# Substitutions in a nanobody against a YdhG-like protein

The target is a YdhG-like domain-containing protein from Lewinella sp. 4G2.

Target sequence: MLMLDQDQVLDEFYQRLPENQQVIALVLRELIHETLPEVKEKISWGSPFFNGKRNICYLWVPSKKNPNNAGELGICFNYAPDIEHGGYLDMADRTRYGCHYFNSAEEIDVEALRDILLKAWAR

Starting nanobody, numbered sequentially along the chain: QVQLVESGGGLVQPGGSLRLSCAASRSLGSFPYMGWYRQAPGKERESVASHSGFRGPKYADSVKGRFTISRDNAKNTVYLQMNSLKPEDTAVYYCTTESLLSGLESWGQGTQVTVSS

Backbone model:
Amino acid sequence: MLMLDQDQVLDEFYQRLPENQQVIALVLRELIHETLPEVKEKISWGSPFFNGKRNICYLWVPSKKNPNNAGELGICFNYAPDIEHGGYLDMADRTRYGCHYFNSAEEIDVEALRDILLKAWAR
Amino acid sequence: QVQLVESGGGLVQPGGSLRLSCAASRSLGSFPYMGWYRQAPGKERESVASHSGFRGPKYADSVKGRFTISRDNAKNTVYLQMNSLKPEDTAVYYCTTESLLSGLESWGQGTQVTVSS
Repeated sequence: MLMLDQDQVLDEFYQRLPENQQVIALVLRELIHETLPEVKEKISWGSPFFNGKRNICYLWVPSKKNPNNAGELGICFNYAPDIEHGGYLDMADRTRYGCHYFNSAEEIDVEALRDILLKAWAR
Repeated sequence: QVQLVESGGGLVQPGGSLRLSCAASRSLGSFPYMGWYRQAPGKERESVASHSGFRGPKYADSVKGRFTISRDNAKNTVYLQMNSLKPEDTAVYYCTTESLLSGLESWGQGTQVTVSS
């Protein structure tokens, strides 16, 4: 395949997720696009990346081989140490990306994420 | 609130084709449900075709094999390709979407499709 249809590749990512992960991912996707109307979404490294001038954040399905991984689905922000996020994002042993993982869509703090998205976009 | 604007309706002979467009004011990737409904004179509004982030396209039995829903996220547009049109397809066609964040629906103004000899 010499060229991929990004709309189709994105659809396939979301549609094949198990239902709980899918609901979390679709709520986060809607929140990101609502908050950042000019954001560009594409699959990179097997996951949806949301980009402005550079990568803002991406969605991540944690490895099932690591059952102590942080939940069903996560959102990870580029340059998280440069974002005032009040501890919402966890660096773990990463130096650049900070993440928050969810077990259900009810755990999504919409206002906290909206604030982080806006700050990430403005930097 | 997303704004939805339908276009592409018109008068066409039976057996003909039309392509409806629904332009959105922002990225359609932000909406896990997109749908086309129609309402013929004197009838209730009915679902024609839908696409959701949960699964692929779904069609009313009366249009399966003749209509195709698709989208172009770069243009913030969803399409309904209507082939082999019949007089029974005459209706006002509406584009709609539903937010997972709010549960609110957004609807376009509608575009008239008339299939007549």

All structures and effects on binding described here come from computation and have not been tested by experiment.

## Ser52Pro and Ser99Asp

The first candidate pairs Ser52Pro in CDR2 with Ser99Asp in CDR3, and predicted binding is greatly reduced. In the starting design, Ser52 forms a backbone hydrogen bond with target Gln15, and Ser99 hydrogen-bonds to target Glu30. The candidate has no reliable pose. Proline may distort the loop, and aspartate may repel the glutamate, but their effects cannot be separated. The starting design remains the parent, the best design so far.

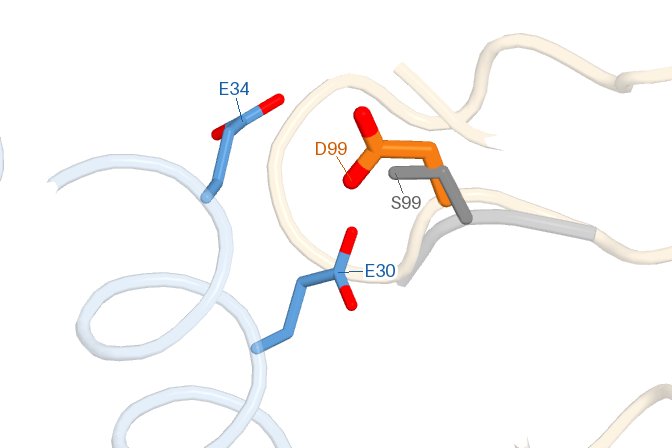
Ser99Asp near target Glu30 and Glu34, with the old side chain gray, the new one orange and target residues blue. Here and below, any dashes link polar atoms that lie close in one sampled model; a bond that most other predictions lack is treated as absent in the text.

## Gly56Asp

Gly56Asp in CDR2 reduces predicted binding and is discarded. The parent's glycine only grazes target Gln15, and the candidate cannot be placed with confidence. The contacts offer little explanation, though the loop may need glycine's flexibility.

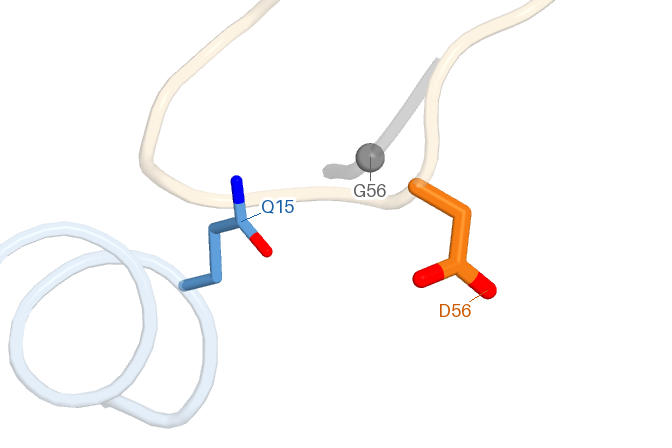
Gly56Asp near target Gln15, with the candidate laid onto the parent's pose.

## Gly53Ala and Leu101Trp

With Gly53Ala in CDR2 and Leu101Trp in CDR3, predicted binding is sharply reduced, so the parent stays. Binder Gly53 makes a backbone hydrogen bond to target Gln22, while Leu101 lies against target Glu30 and Leu31 and has a backbone hydrogen bond to Glu30. No convincing pose emerges for the candidate. Both substitutions add bulk, and either could crowd the interface.

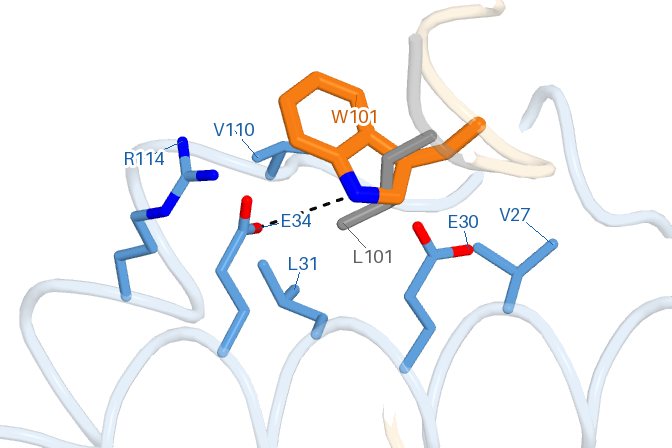
Leu101Trp among target Val27, Glu30, Leu31 and Val110.

## Gly29Ser and Leu100Asp

Combining Gly29Ser in CDR1 with Leu100Asp in CDR3 greatly reduces predicted binding, and neither is kept. In the parent, Gly29 has a backbone hydrogen bond to target Arg29, and Leu100 covers target Leu26 and Val27 while its backbone bonds to Glu30. The candidate's pose is uncertain. A carboxylate is plausibly ill suited to this nonpolar patch beside a glutamate, although the serine may also contribute.

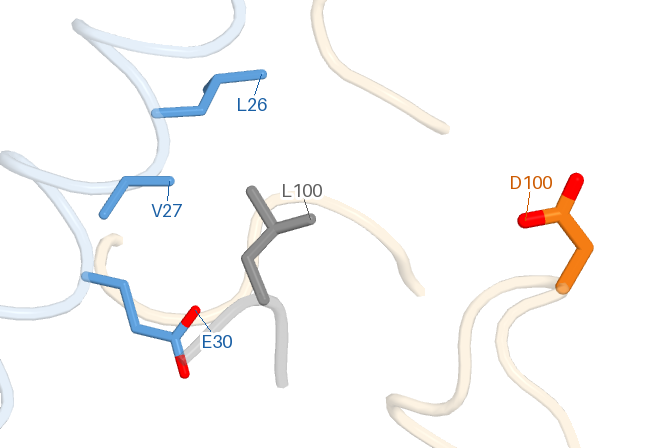
Leu100Asp near target Leu26, Val27 and Glu30, with the candidate laid onto the parent's pose.

## Gly29Tyr

Predicted binding is improved by Gly29Tyr. Where glycine offered only a backbone hydrogen bond to target Arg29, tyrosine rests against target Arg29 and His33 and hydrogen-bonds to Asp7. A flat ring suits arginine and histidine side chains, and the hydroxyl provides a donor for a carboxylate, which probably explains the gain.

In the binder's framework, Asn73 loses its backbone hydrogen bond to target Asp7. Like charges also move apart: binder Arg71 from target Arg29, and binder Asp72 from target Asp7. This candidate becomes the parent.

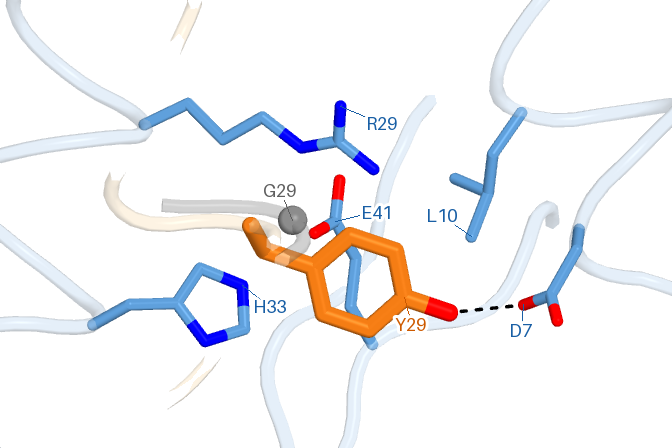
Gly29Tyr among target Asp7, Leu10, Arg29 and His33.

## Phe54Trp

Phe54Trp in CDR2 reduces predicted binding and is set aside. Phenylalanine lies against target Gln22, Val23 and Leu26, with a backbone hydrogen bond to Gln22. Tryptophan reaches target Tyr14 and Gln15 but gives up Val23 and that bond. Binder Ser52 and Arg55 also lose their backbone hydrogen bonds to target Gln15. The larger ring seems to shift the loop at a cost its new contacts do not repay.

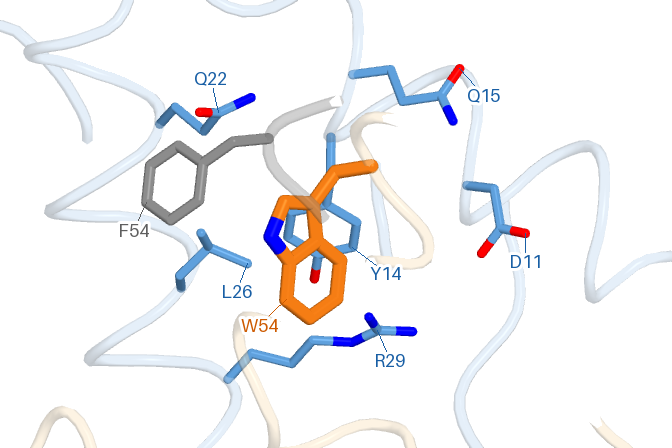
Phe54Trp near target Tyr14, Gln15, Gln22 and Leu26, with the parent laid onto the candidate's pose.

## Tyr29Arg

The Tyr29Arg candidate shows reduced predicted binding, so tyrosine is retained. The new arginine preserves packing with target Arg29 and His33, forms a salt bridge with Asp7 and hydrogen-bonds to the backbone of Glu41. However, it brings a positive charge close to the target's own Arg29. Binder Ser52 also loses its bond to target Gln15, and Phe54 loses its bond to Gln22 and its contact with Val23. Repulsion and these losses may outweigh the salt bridge.

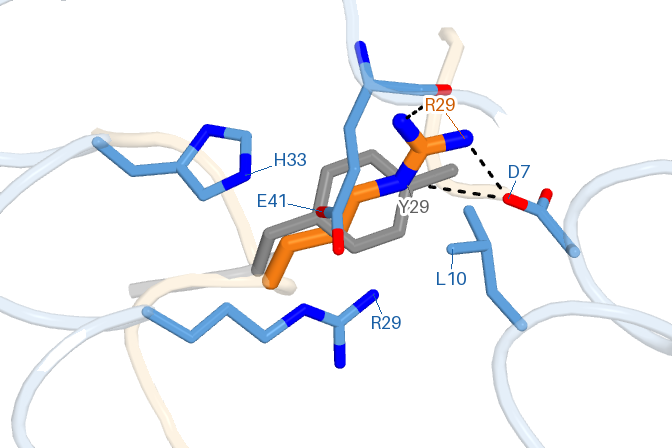
Tyr29Arg among target Asp7, Arg29, His33 and Glu41.

## Leu101Ala

Leu101Ala greatly reduces predicted binding and is not adopted. Leucine's side chain meets target Glu30 and Leu31, whereas the alanine candidate has no dependable pose. Because this substitution stands alone, it suggests that the site needs more nonpolar surface than a methyl group supplies.

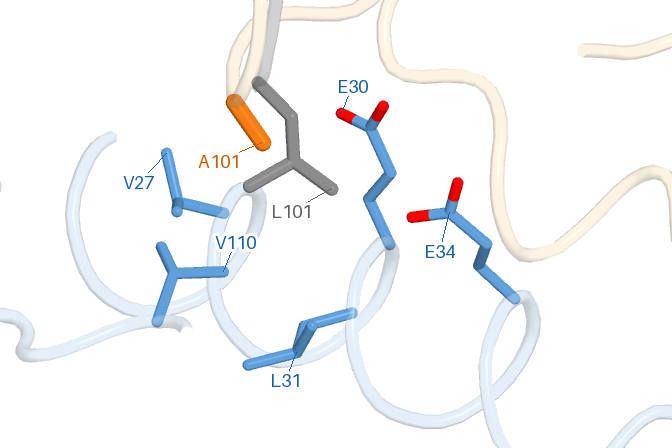
Leu101Ala near target Val27, Glu30, Leu31 and Val110.

## Phe54His and Arg55Met

Together, Phe54His and Arg55Met in CDR2 reduce predicted binding, and the parent is kept. Histidine contacts target Tyr14, Gln22 and Leu26 but lacks phenylalanine's Val23 contact and backbone hydrogen bond to Gln22. Methionine only brushes target Gln15, to which Arg55 had a backbone hydrogen bond. Binder Gly53 gains such a bond to Gln15 as Ser52 loses its own. The more polar ring may suit this patch less well, but either substitution could be responsible.

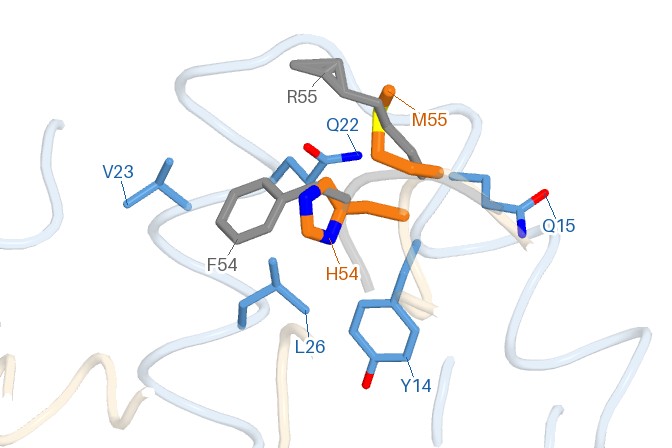
Phe54His and Arg55Met near target Tyr14, Gln15, Gln22, Val23 and Leu26.

## Ser30Arg and Ser52Asn

Predicted binding is greatly reduced by Ser30Arg in CDR1 with Ser52Asn in CDR2, and both are dropped. Binder Ser30 skims target Glu30, His33 and Glu34, while arginine presses against His33 and Glu34. Asn52 has no lasting target contact in place of serine's bond to Gln15.

Binder Arg55 trades its bond to target Gln15 for a salt bridge with Glu19. In the framework, Arg71 loses its salt bridge to target Asp11, and Asn73 its hydrogen bond to Asp7. Such scattered changes suggest that the nanobody has shifted on the target.

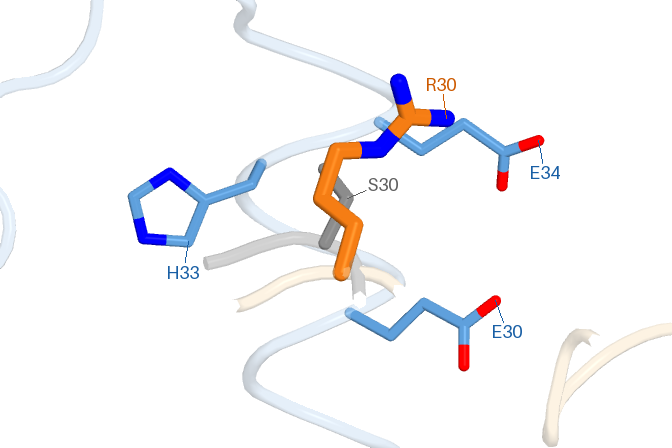
Ser30Arg beside target Glu30, His33 and Glu34.

## Arg55Glu and Leu100Phe

Arg55Glu with Leu100Phe greatly reduces predicted binding, so the parent stands. Binder Glu55 keeps the backbone hydrogen bond to target Gln15. Phe100, like leucine, covers target Leu26 and Val27 and has a backbone hydrogen bond to Glu30. The contacts therefore do not explain the result. Reversing a charge near an acidic surface and fitting in a larger ring are both possible costs.

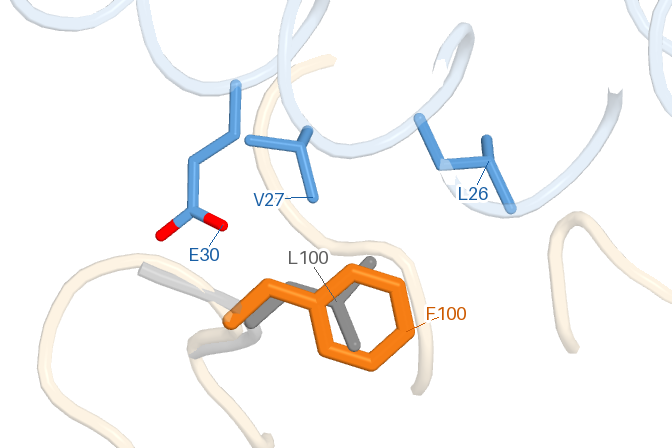
Leu100Phe beside target Leu26, Val27 and Glu30.

## Ser30Asn

On its own, Ser30Asn sharply reduces predicted binding and is discarded. Serine makes only glancing contact with target Glu30, His33 and Glu34, yet the asparagine candidate has no trustworthy pose. A lightly contacting residue can still matter, perhaps here because there is little room for a larger one.

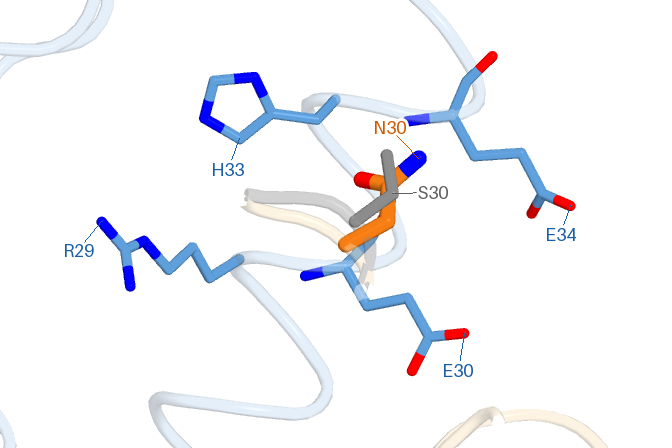
Ser30Asn near target Arg29, Glu30, His33 and Glu34.

## Phe31Leu and Leu101Ile

With Phe31Leu in CDR1 and Leu101Ile in CDR3, predicted binding is improved. Neither residue at binder position 31 contacts the target consistently. Isoleucine keeps leucine's packing with target Glu30 and Leu31 and also reaches Val110, although the backbone hydrogen bond to Glu30 disappears. So do those from binder Ser52 and Arg55 to target Gln15.

Isoleucine's branching may fit the nonpolar patch better, or Leu31 may help shape CDR1, so neither can take sole credit. Both pass into the new parent.

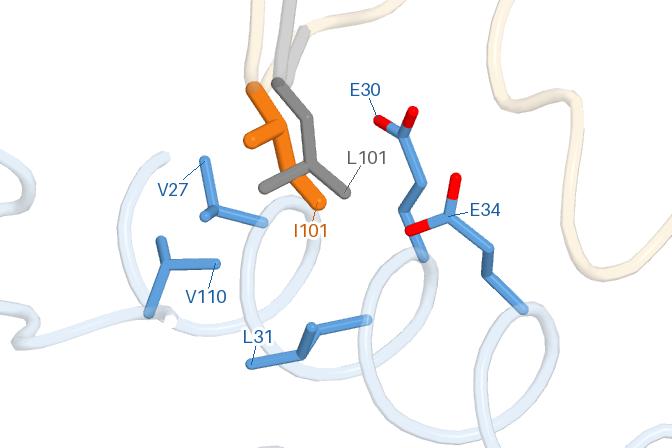
Leu101Ile among target Val27, Glu30, Leu31 and Val110.

## Phe54Trp in the new parent

In this background, Phe54Trp again reduces predicted binding and is not kept. Tryptophan still meets target Gln22 and Leu26, but it loses the Val23 contact and the backbone hydrogen bond to Gln22. The same losses in different parents suggest that the larger ring itself fits poorly.

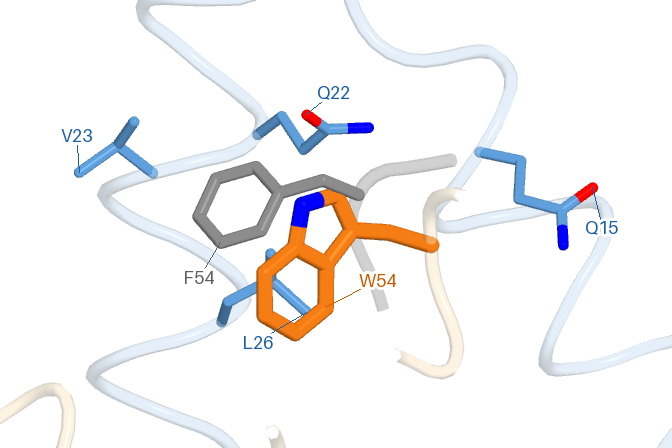
Phe54Trp near target Gln15, Gln22, Val23 and Leu26.

## Ser30Gly

Ser30Gly improves predicted binding. In the current parent, serine rests against target His33, whereas glycine only skirts target Arg29, Glu30 and His33. The added contacts appear next door, where binder Tyr29 now reaches target Leu10 and forms a backbone hydrogen bond to Arg29. Removing the side chain probably gives the loop room or flexibility to seat the tyrosine better. This candidate becomes the parent.

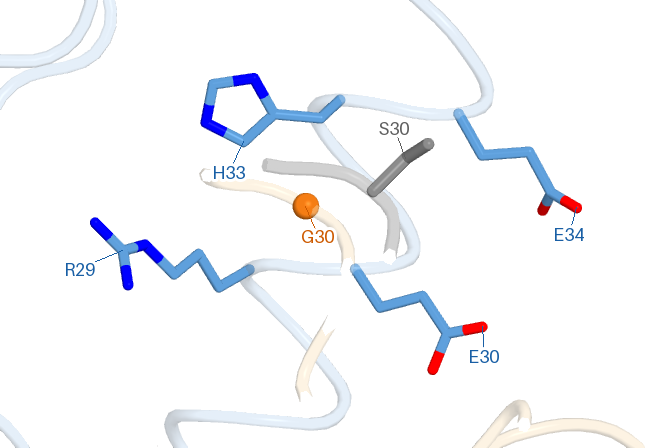
Ser30Gly near target Arg29, Glu30, His33 and Glu34.

## Phe54Leu

Predicted binding is reduced by Phe54Leu, so phenylalanine stays. Leucine maintains contact with target Gln22 and Leu26 but, like tryptophan and histidine, lacks the Val23 contact and the backbone hydrogen bond to Gln22. Nonpolar character alone seems insufficient, and the shape of the phenyl ring probably matters.

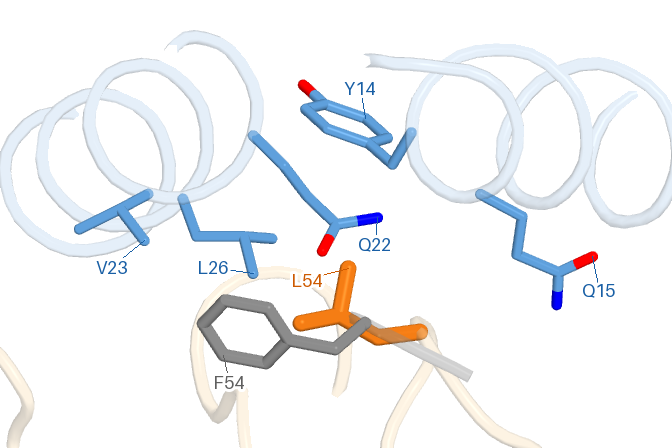
Phe54Leu near target Gln22, Val23 and Leu26.

## Ser99Tyr

The Ser99Tyr candidate has reduced predicted binding and is set aside. Tyrosine lies against target Glu30 without serine's hydrogen bond to it. Binder Ile101 gains a backbone hydrogen bond to Glu30 and contact with target Val27 but leaves Val110. Binder Ser52 regains its bond to target Gln15, while Arg26 in CDR1 loses its salt bridge to target Glu34. A small hydroxyl side chain appears to suit Glu30 better than a bulky one.

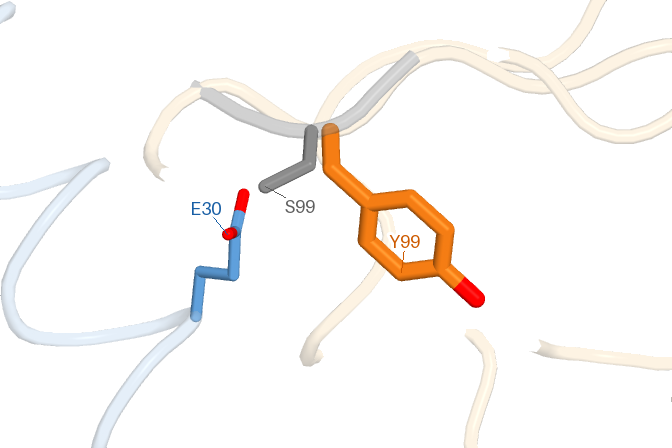
Ser99Tyr beside target Glu30.

## Gly30Ala and Gly56Gln

Pairing Gly30Ala with Gly56Gln greatly reduces predicted binding, and both glycines are retained. Alanine presses on target His33, as serine did, and binder Tyr29 loses its backbone hydrogen bond to target Arg29. Gln56 lacks even glycine's faint contact with target Gln15. Binder Gly53 gains a backbone hydrogen bond to Gln15, and Phe54 adds contacts with target Tyr14 and Gln15. Either substitution could account for the decline, since earlier results favor glycine at each position.

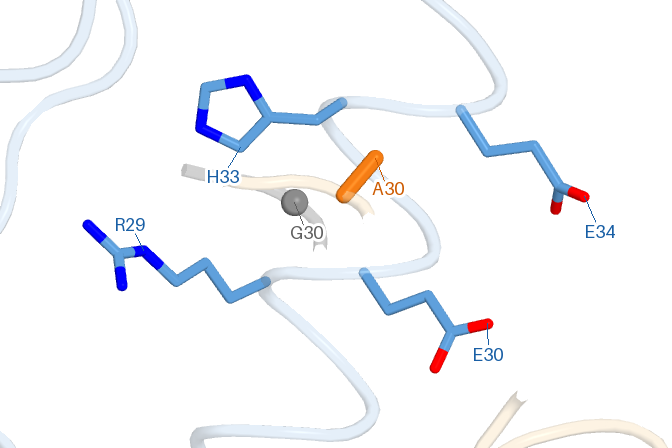
Gly30Ala near target Arg29, Glu30, His33 and Glu34.

## Pro32Arg and Gly53Gln

With Pro32Arg in CDR1 and Gly53Gln in CDR2, predicted binding is greatly reduced, and neither is carried forward. Proline rests on target Glu30, but arginine finds no stable partner despite its opposite charge. Glutamine, replacing a glycine with only faint contacts, meets target Leu26 and hydrogen-bonds to Arg29.

Binder Ile101 regains its backbone bond to target Glu30. However, Arg26 loses its salt bridge to target Glu34, and Tyr29 loses its Leu10 contact and backbone bond to Arg29. The pair seems to unsettle CDR1, though the cause cannot be assigned to either alone.

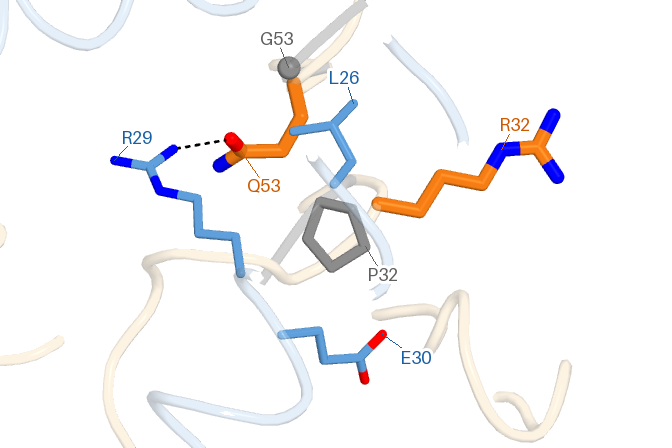
Gly53Gln and Pro32Arg near target Leu26, Arg29 and Glu30.

## The resulting design

The best design carries Gly29Tyr, Ser30Gly, Phe31Leu and Leu101Ile. Its predicted binding is greatly improved over the start, and its interface is modeled with confidence.

Final sequence: QVQLVESGGGLVQPGGSLRLSCAASRSLYGLPYMGWYRQAPGKERESVASHSGFRGPKYADSVKGRFTISRDNAKNTVYLQMNSLKPEDTAVYYCTTESLISGLESWGQGTQVTVSS

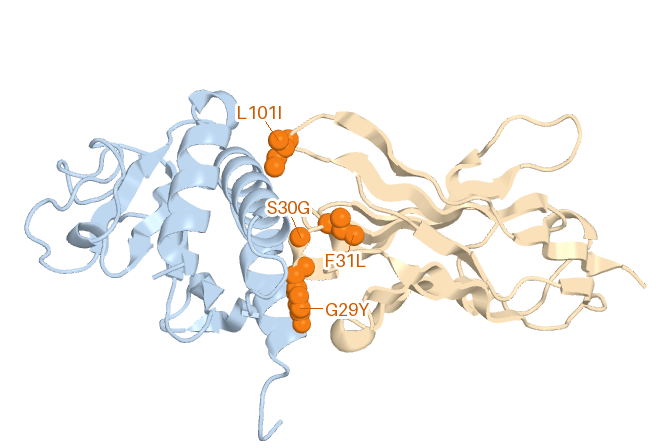
The final complex, with the target pale blue, the binder pale orange and side chains that differ from the start as orange spheres.

## What the predictions favor

The modeled site is mostly helical, with nonpolar patches among charged residues. In CDR1, the predictions favor a neutral aromatic hydrogen-bond donor at position 29, where tyrosine spans target Asp7, Leu10, Arg29 and His33, followed by glycine at 30. In CDR2, they favor phenylalanine at 54 against target Gln22, Val23 and Leu26, and glycine at 56.

In CDR3, they favor serine at 99 to bond with target Glu30, then medium-sized aliphatic side chains: Leu100 over target Leu26 and Val27, and Ile101 against Leu31 and Val110. The evidence for Leu100, and for isoleucine over leucine at 101, comes only from paired substitutions.

Binder Pro32 rests on target Glu30, and polar links complete the interface: binder Arg26 to target Glu34, Arg71 to Asp11 and Asn73 to Asp7. None of these binder residues is varied alone.

The predictions argue against positive charge at binder position 29, a side chain at 30, tryptophan or leucine at 54, tyrosine at 99 and alanine at 101. Paired substitutions also advise caution with acidic residues at 55, 99 and 100. A new local contact is no advantage in these models if it comes at too great a cost to the rest of the interface.